Client: What surface does the nanobody cover on this target, a cupin domain-containing protein from a Verrucomicrobiota bacterium?

Target sequence: MPDITIKNLDEMERYAGSFQHGQQFFFAGKSLGLCTLGMNAIRMPPHWDHYPEHDHAADNEEELYIPLEGSGTLHAEGHTYPMQRGFLIRVGAATKRKIVPGPEGMTLLVLSNRPDSG

Starting nanobody: QVQLQESGGGLVQPGGSLRLSCAASGSISGDYAMGWYRQAPGKQREPVAISNSYGSLRYAEPVKGRFTISRDNAQNKVYLQMNSLKPEDTAVYYCWLRFRHLGLESWGQGTQVTVSS

Consultant: It covers strands around target N40 and S112, flanked by aromatic residues such as Y15 and F19 and an acidic loop running from D55 to E61. Numbering is sequential along each chain, without an antibody scheme, and all mutations are in the binder. Every structure and outcome here is computed, not measured.

Client: Binder Y54, in CDR2, rests on target R114 and P115. Is Y54S stronger or weaker than the start?

Consultant: Neither, the prediction is about on par. Serine keeps only R114, so the contact with P115 seems dispensable. The start remains the working design.

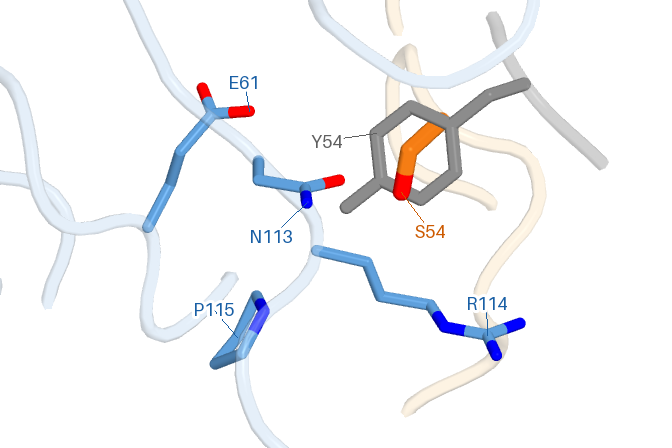
Y54S near target R114 and P115, with the old side chain gray, the new one orange and target residues blue. Here and below, any dashes link polar atoms that lie close in one sampled model; some don't hold up in repeat predictions, and the text doesn't count them.

Client: H101, in CDR3, nestles among target G38, M39, E63, V110 and L111 and hydrogen-bonds to N40, S112 and Y51. What's the verdict on H101S?

Consultant: Unfavourable, with weaker predicted binding and no reliable placement on the target. Serine is probably too small to fill the site and reach those partners.

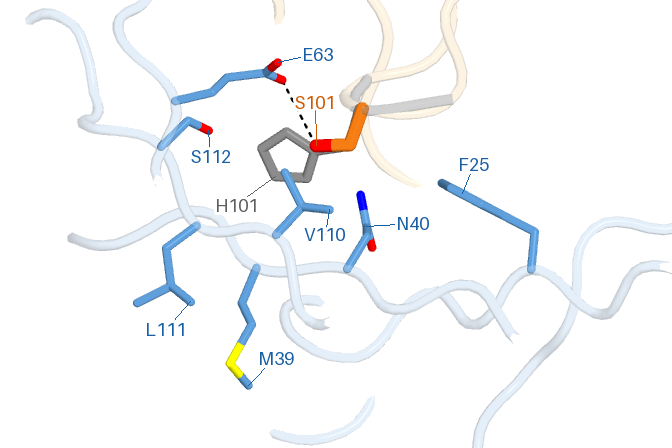
H101S with target M39, N40, E63 and S112.

Client: R98, in CDR3, hydrogen-bonds to target H56 and the D55 backbone and forms a salt bridge with D59. Is R98S an upgrade?

Consultant: No, a predicted downgrade, and the binding geometry becomes uncertain. A side chain this short likely cannot reach the acidic loop.

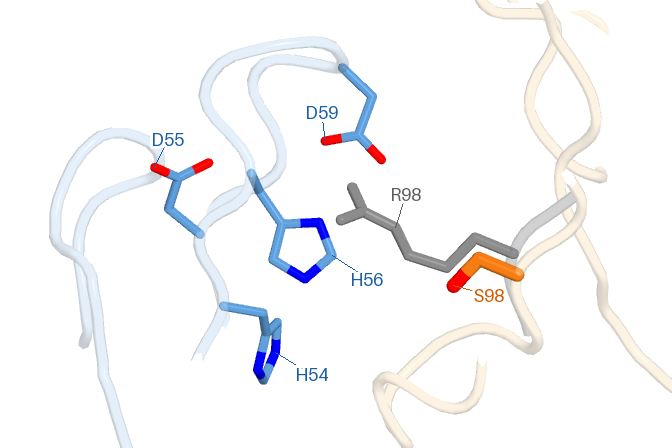
R98S with target D55, H56 and D59.

Client: R58, in CDR2, hydrogen-bonds to the target's A58 backbone and lies against D59. How would you characterise R58Y?

Consultant: Unchanged binding, as modelled. Tyrosine leans on target A58 without the hydrogen bond, suggesting that arginine is replaceable here.

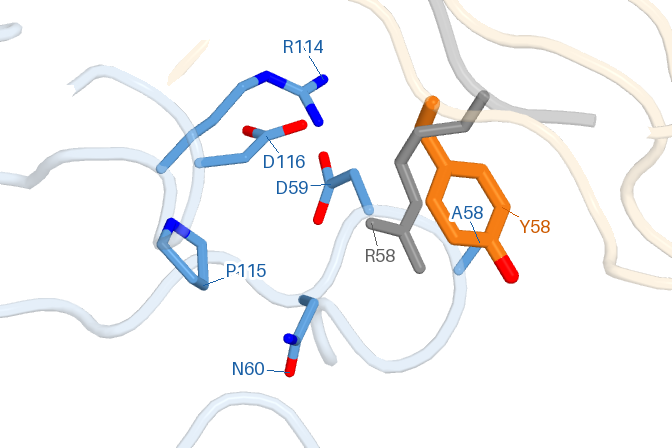
R58Y with target A58, D59 and N60.

Client: D31, in CDR1, grazes target F27 and N40, H101 occupies the strand site, and L104, in CDR3, contacts target Y15 and F19. Is D31Q/H101D/L104R stronger or weaker?

Consultant: Far weaker in the prediction, with no dependable arrangement of the complex. Losing the histidine is a plausible cause, but this mutant cannot separate the three mutations.

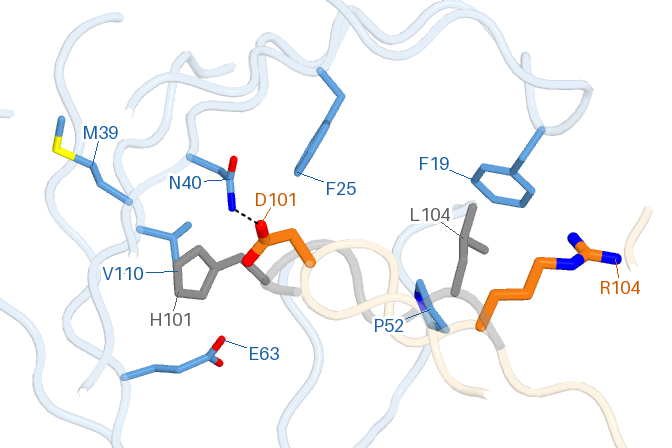
H101D and L104R with target F19, N40, P52 and E63.

Client: S56, in CDR2, has no steady contact with the target. What's the verdict on S56K?

Consultant: Neutral, with predicted binding unchanged. Lysine only brushes target D116, apparently too loosely for the opposite charges to matter. The working design is still the start.

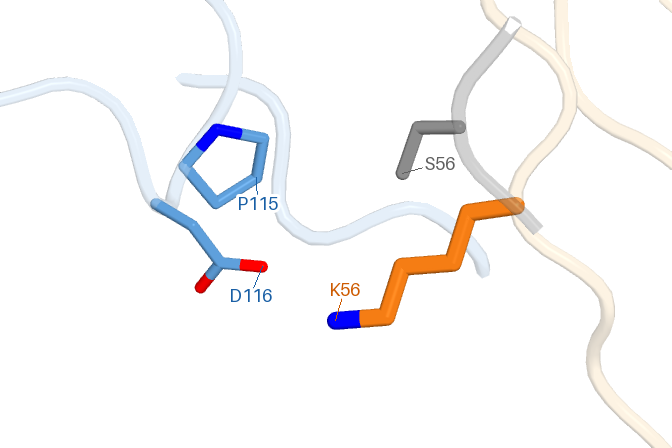
S56K with target P115 and D116.

Client: Is H101D alone an upgrade, replacing the ring that bonds to target N40 and S112?

Consultant: No, a predicted downgrade, without a trustworthy pose. Aspartate likely underfills the site and brings negative charge close to target E63. The triple mutant fares worse still, so its other mutations may add harm.

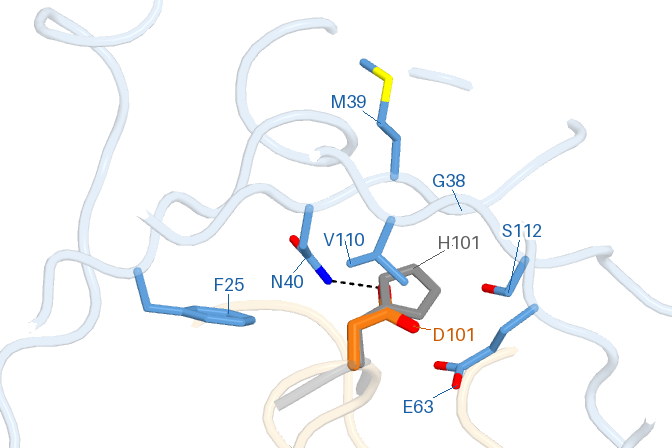
H101D with target N40, E63, V110 and S112.

Client: G103, in CDR3, just skims target P52 and H54. How does G103P come out?

Consultant: With improved predicted binding, so it becomes the working design. Proline sits against target Y51, P52 and H54, although binder H101 loses its backbone bond to Y51. The ring probably adds nonpolar contact while stiffening the loop.

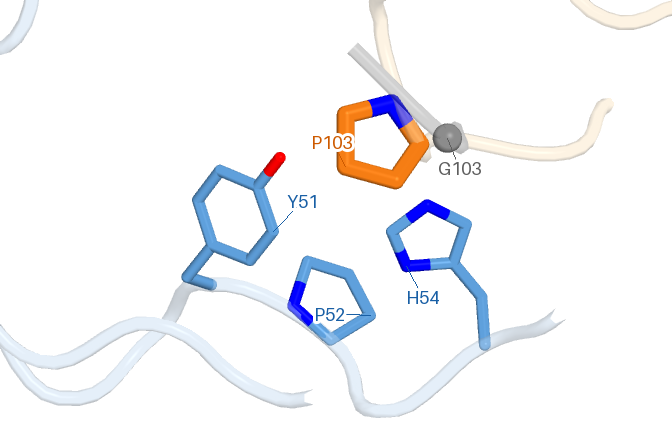
G103P with target Y51, P52 and H54.

Client: H101 now also touches target F25 and still bonds to N40 and S112. Is H101W stronger or weaker?

Consultant: Predicted to be far weaker, with no convincing fit. Tryptophan is presumably too bulky. With serine and aspartate also losing, the site seems to need histidine's particular size and hydrogen bonding.

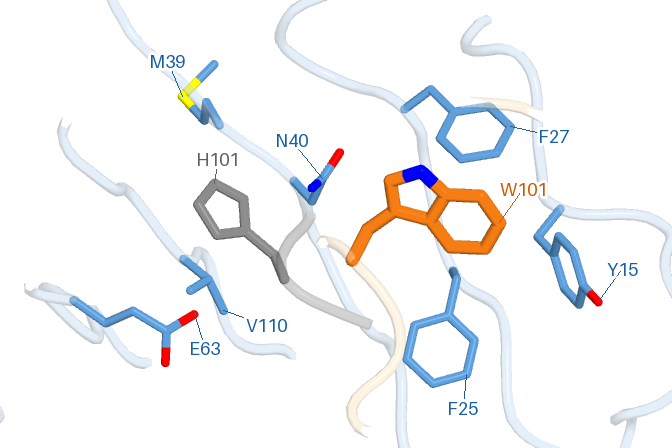
H101W with target F25, M39, N40 and V110.

Client: Y54 now touches target D59, E61, R114 and P115. In CDR3, R100 forms a salt bridge with target E61 and bonds to N40 and S112, while L102 contacts Y15, F19 and F25. What's the verdict on Y54E/R100Y/L102M?

Consultant: Very unfavourable, with much weaker predicted binding and an unresolved pose. Glutamate near target E61 or crowding by tyrosine could contribute, but no single mutation can be blamed.

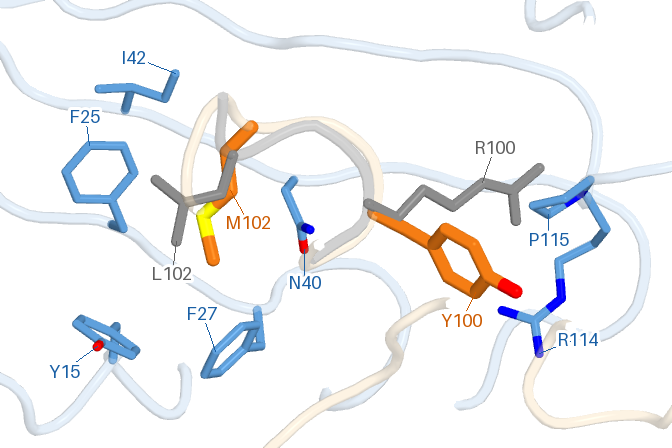
R100Y and L102M with target Y15, F25 and N40.

Client: R98 still holds target D55, H56 and D59. Is R98Q an upgrade?

Consultant: No, more of a predicted sidegrade, and arginine stays. Glutamine makes only glancing contact with H56 and D59, so the salt bridge appears optional. Its length may explain why it does better than serine, though the contacts don't settle that.

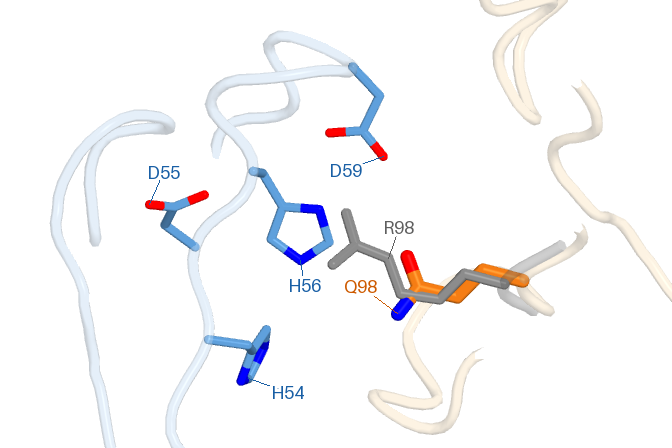
R98Q with target D55, H56 and D59.

Client: L104 now contacts only target F19. How would you characterise L104Y?

Consultant: Improved binding in the model, and it joins G103P in the working design. Tyrosine keeps F19, adds target H21 and P52, and hydrogen-bonds to the H50 backbone. A polar group may suit this spot, though contacts also shift around binder Y54, leaving the cause uncertain.

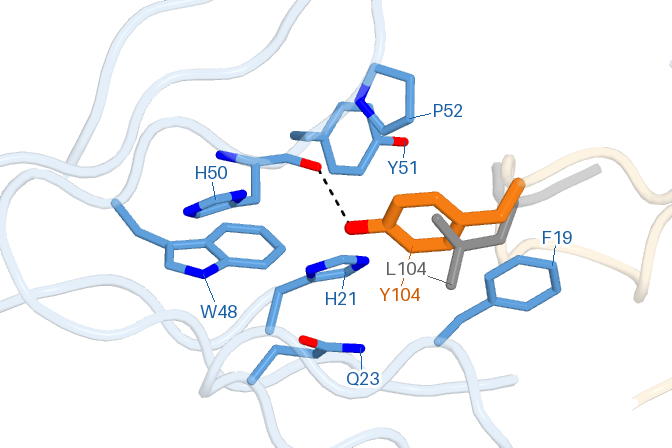
L104Y with target F19, H21, H50 and P52.

Client: Is R98Y stronger or weaker, given arginine's bonds to target D55, H56 and D59?

Consultant: Far weaker, by prediction. Tyrosine keeps only a contact with H56, and CDR1 contacts rearrange. Since glutamine is tolerated, a rigid, bulky ring is a likelier problem than the missing charge.

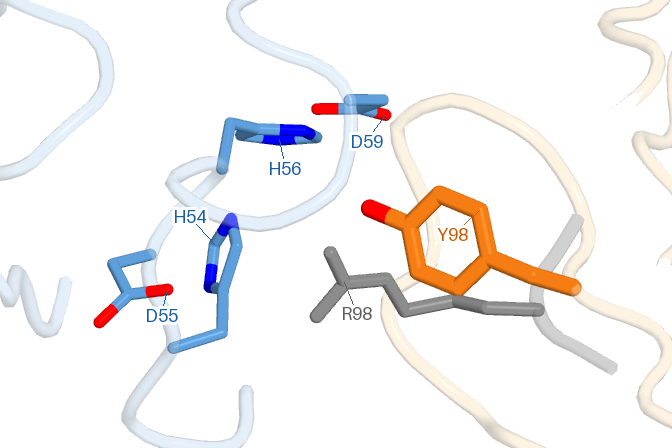
R98Y with target D55, H56 and D59.

Client: Y104 lies against target F19, H21 and P52 and bonds to the H50 backbone. What's the verdict on Y104D?

Consultant: Neutral, with about the same predicted binding, so tyrosine stays. Aspartate keeps only F19, while binder L102 regains F19 and H101 regains target E63. The contacts don't clearly explain the tie, but the aromatic ring seems unnecessary.

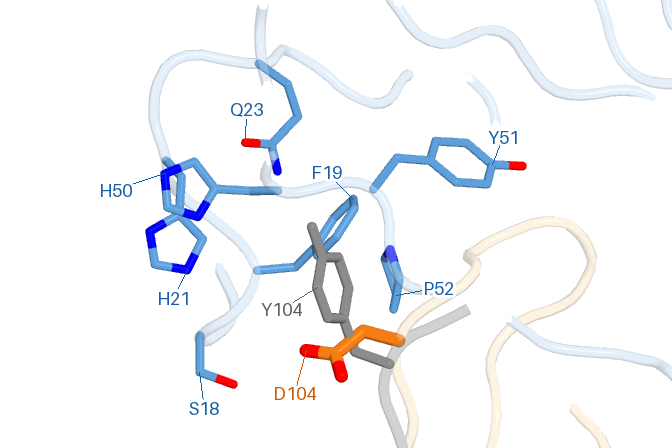
Y104D with target F19, H21, H50 and P52.

Client: Y54 now bonds to target N60 and R114 and touches E61, N113 and P115. Is Y54F an upgrade?

Consultant: Yes, a predicted upgrade, and it enters the working design. Phenylalanine settles against target G38, S112, N113 and R114, keeping the backbone bond to R114. Dropping the hydroxyl may let the ring tuck toward the strands, packing that serine cannot offer.

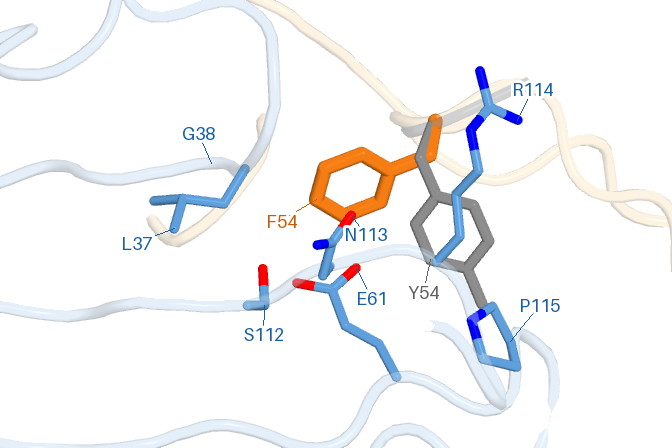
Y54F with target G38, S112, N113 and R114.

Client: D31 now lacks a steady contact, R58 bonds to target A57 and N60, and R100 touches target G38, with a backbone bond to N40. How does D31R/R58N/R100L come out?

Consultant: With improved predicted binding, and all three are carried forward. R31 grazes target C35, L37 and G38, while N58 grazes A58, D59 and N60. L100 keeps both of arginine's contacts, and binder S29 regains bonds to target E13 and K30. R100 had already lost its salt bridge, so leucine may sacrifice little, but the credit cannot be divided.

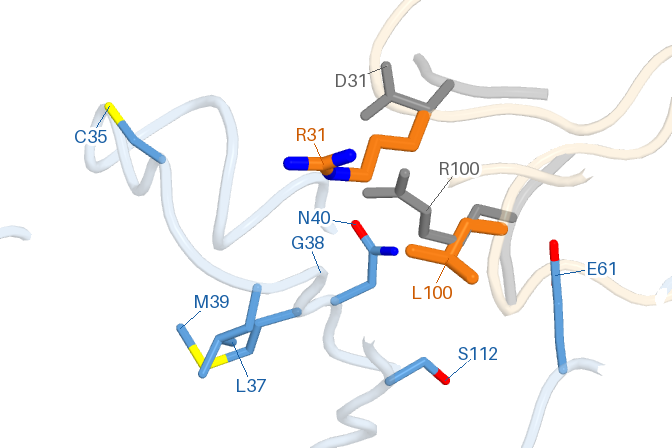
R100L and D31R with target C35, L37, G38 and N40.

Client: N52, in CDR2, hydrogen-bonds to the target's D59 backbone and lies against D59 and E61. Is N52L stronger or weaker?

Consultant: Far weaker, as computed. Leucine still touches D59 but cannot make that bond, and binder P47 and I50 lose their hold on the acidic loop. The amide probably helps seat this whole edge.

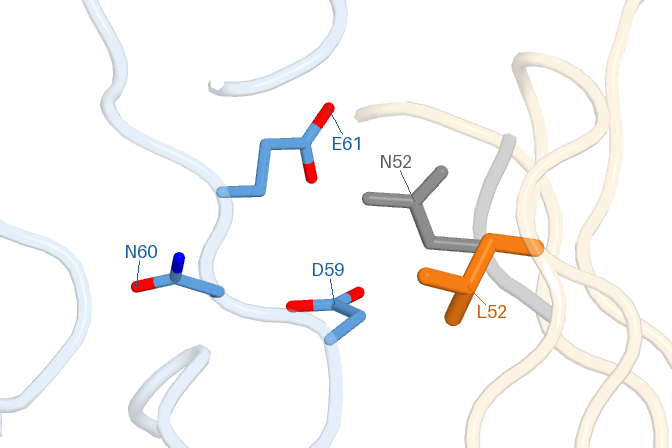
N52L with target D59, N60 and E61.

Client: G30, in CDR1, brushes target F27 and K30, L100 contacts target G38 and N40, and L102 rests on Y15 and F25. What's the verdict on G30E/L100F/L102N?

Consultant: Strongly unfavourable, with much weaker predicted binding. E30 meets target F27 and F100 spreads over G38, E61 and S112, but N102 hardly reaches Y15 and F25. Lost nonpolar packing or crowding could be responsible, though no mutation is isolated.

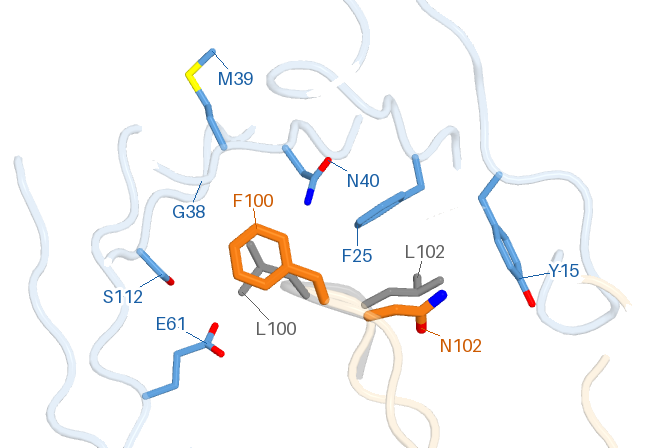
L100F and L102N with target Y15, F25, G38 and E61.

Client: Which design comes out best overall?

Consultant: The one carrying D31R/Y54F/R58N/R100L/G103P/L104Y, which has a confidently modelled interface and is predicted to bind far better than the start.

Final nanobody: QVQLQESGGGLVQPGGSLRLSCAASGSISGRYAMGWYRQAPGKQREPVAISNSFGSLNYAEPVKGRFTISRDNAQNKVYLQMNSLKPEDTAVYYCWLRFLHLPYESWGQGTQVTVSS

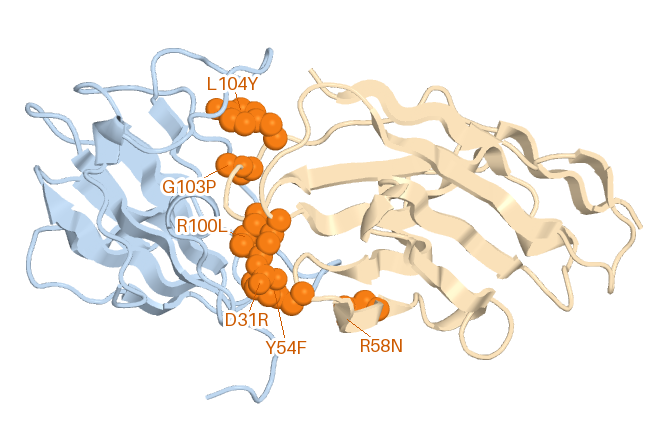
The final complex, with the target pale blue, the binder pale orange and side chains that differ from the start as orange spheres.

Client: So what does this target want from a binder?

Consultant: The predictions favor histidine at binder position 101, bonding to target N40 and S112, and asparagine at 52 against the acidic loop. Position 98 suits a long, flexible polar residue, either arginine or glutamine. Proline at 103 and phenylalanine at 54 add useful packing, while 104 accepts tyrosine or aspartate. Leucines at 100 and 102 belong to the best design, though neither is tested alone, and 56 and 58 look tolerant. The predictions argue against serine, aspartate or tryptophan at 101, serine or tyrosine at 98, and leucine at 52.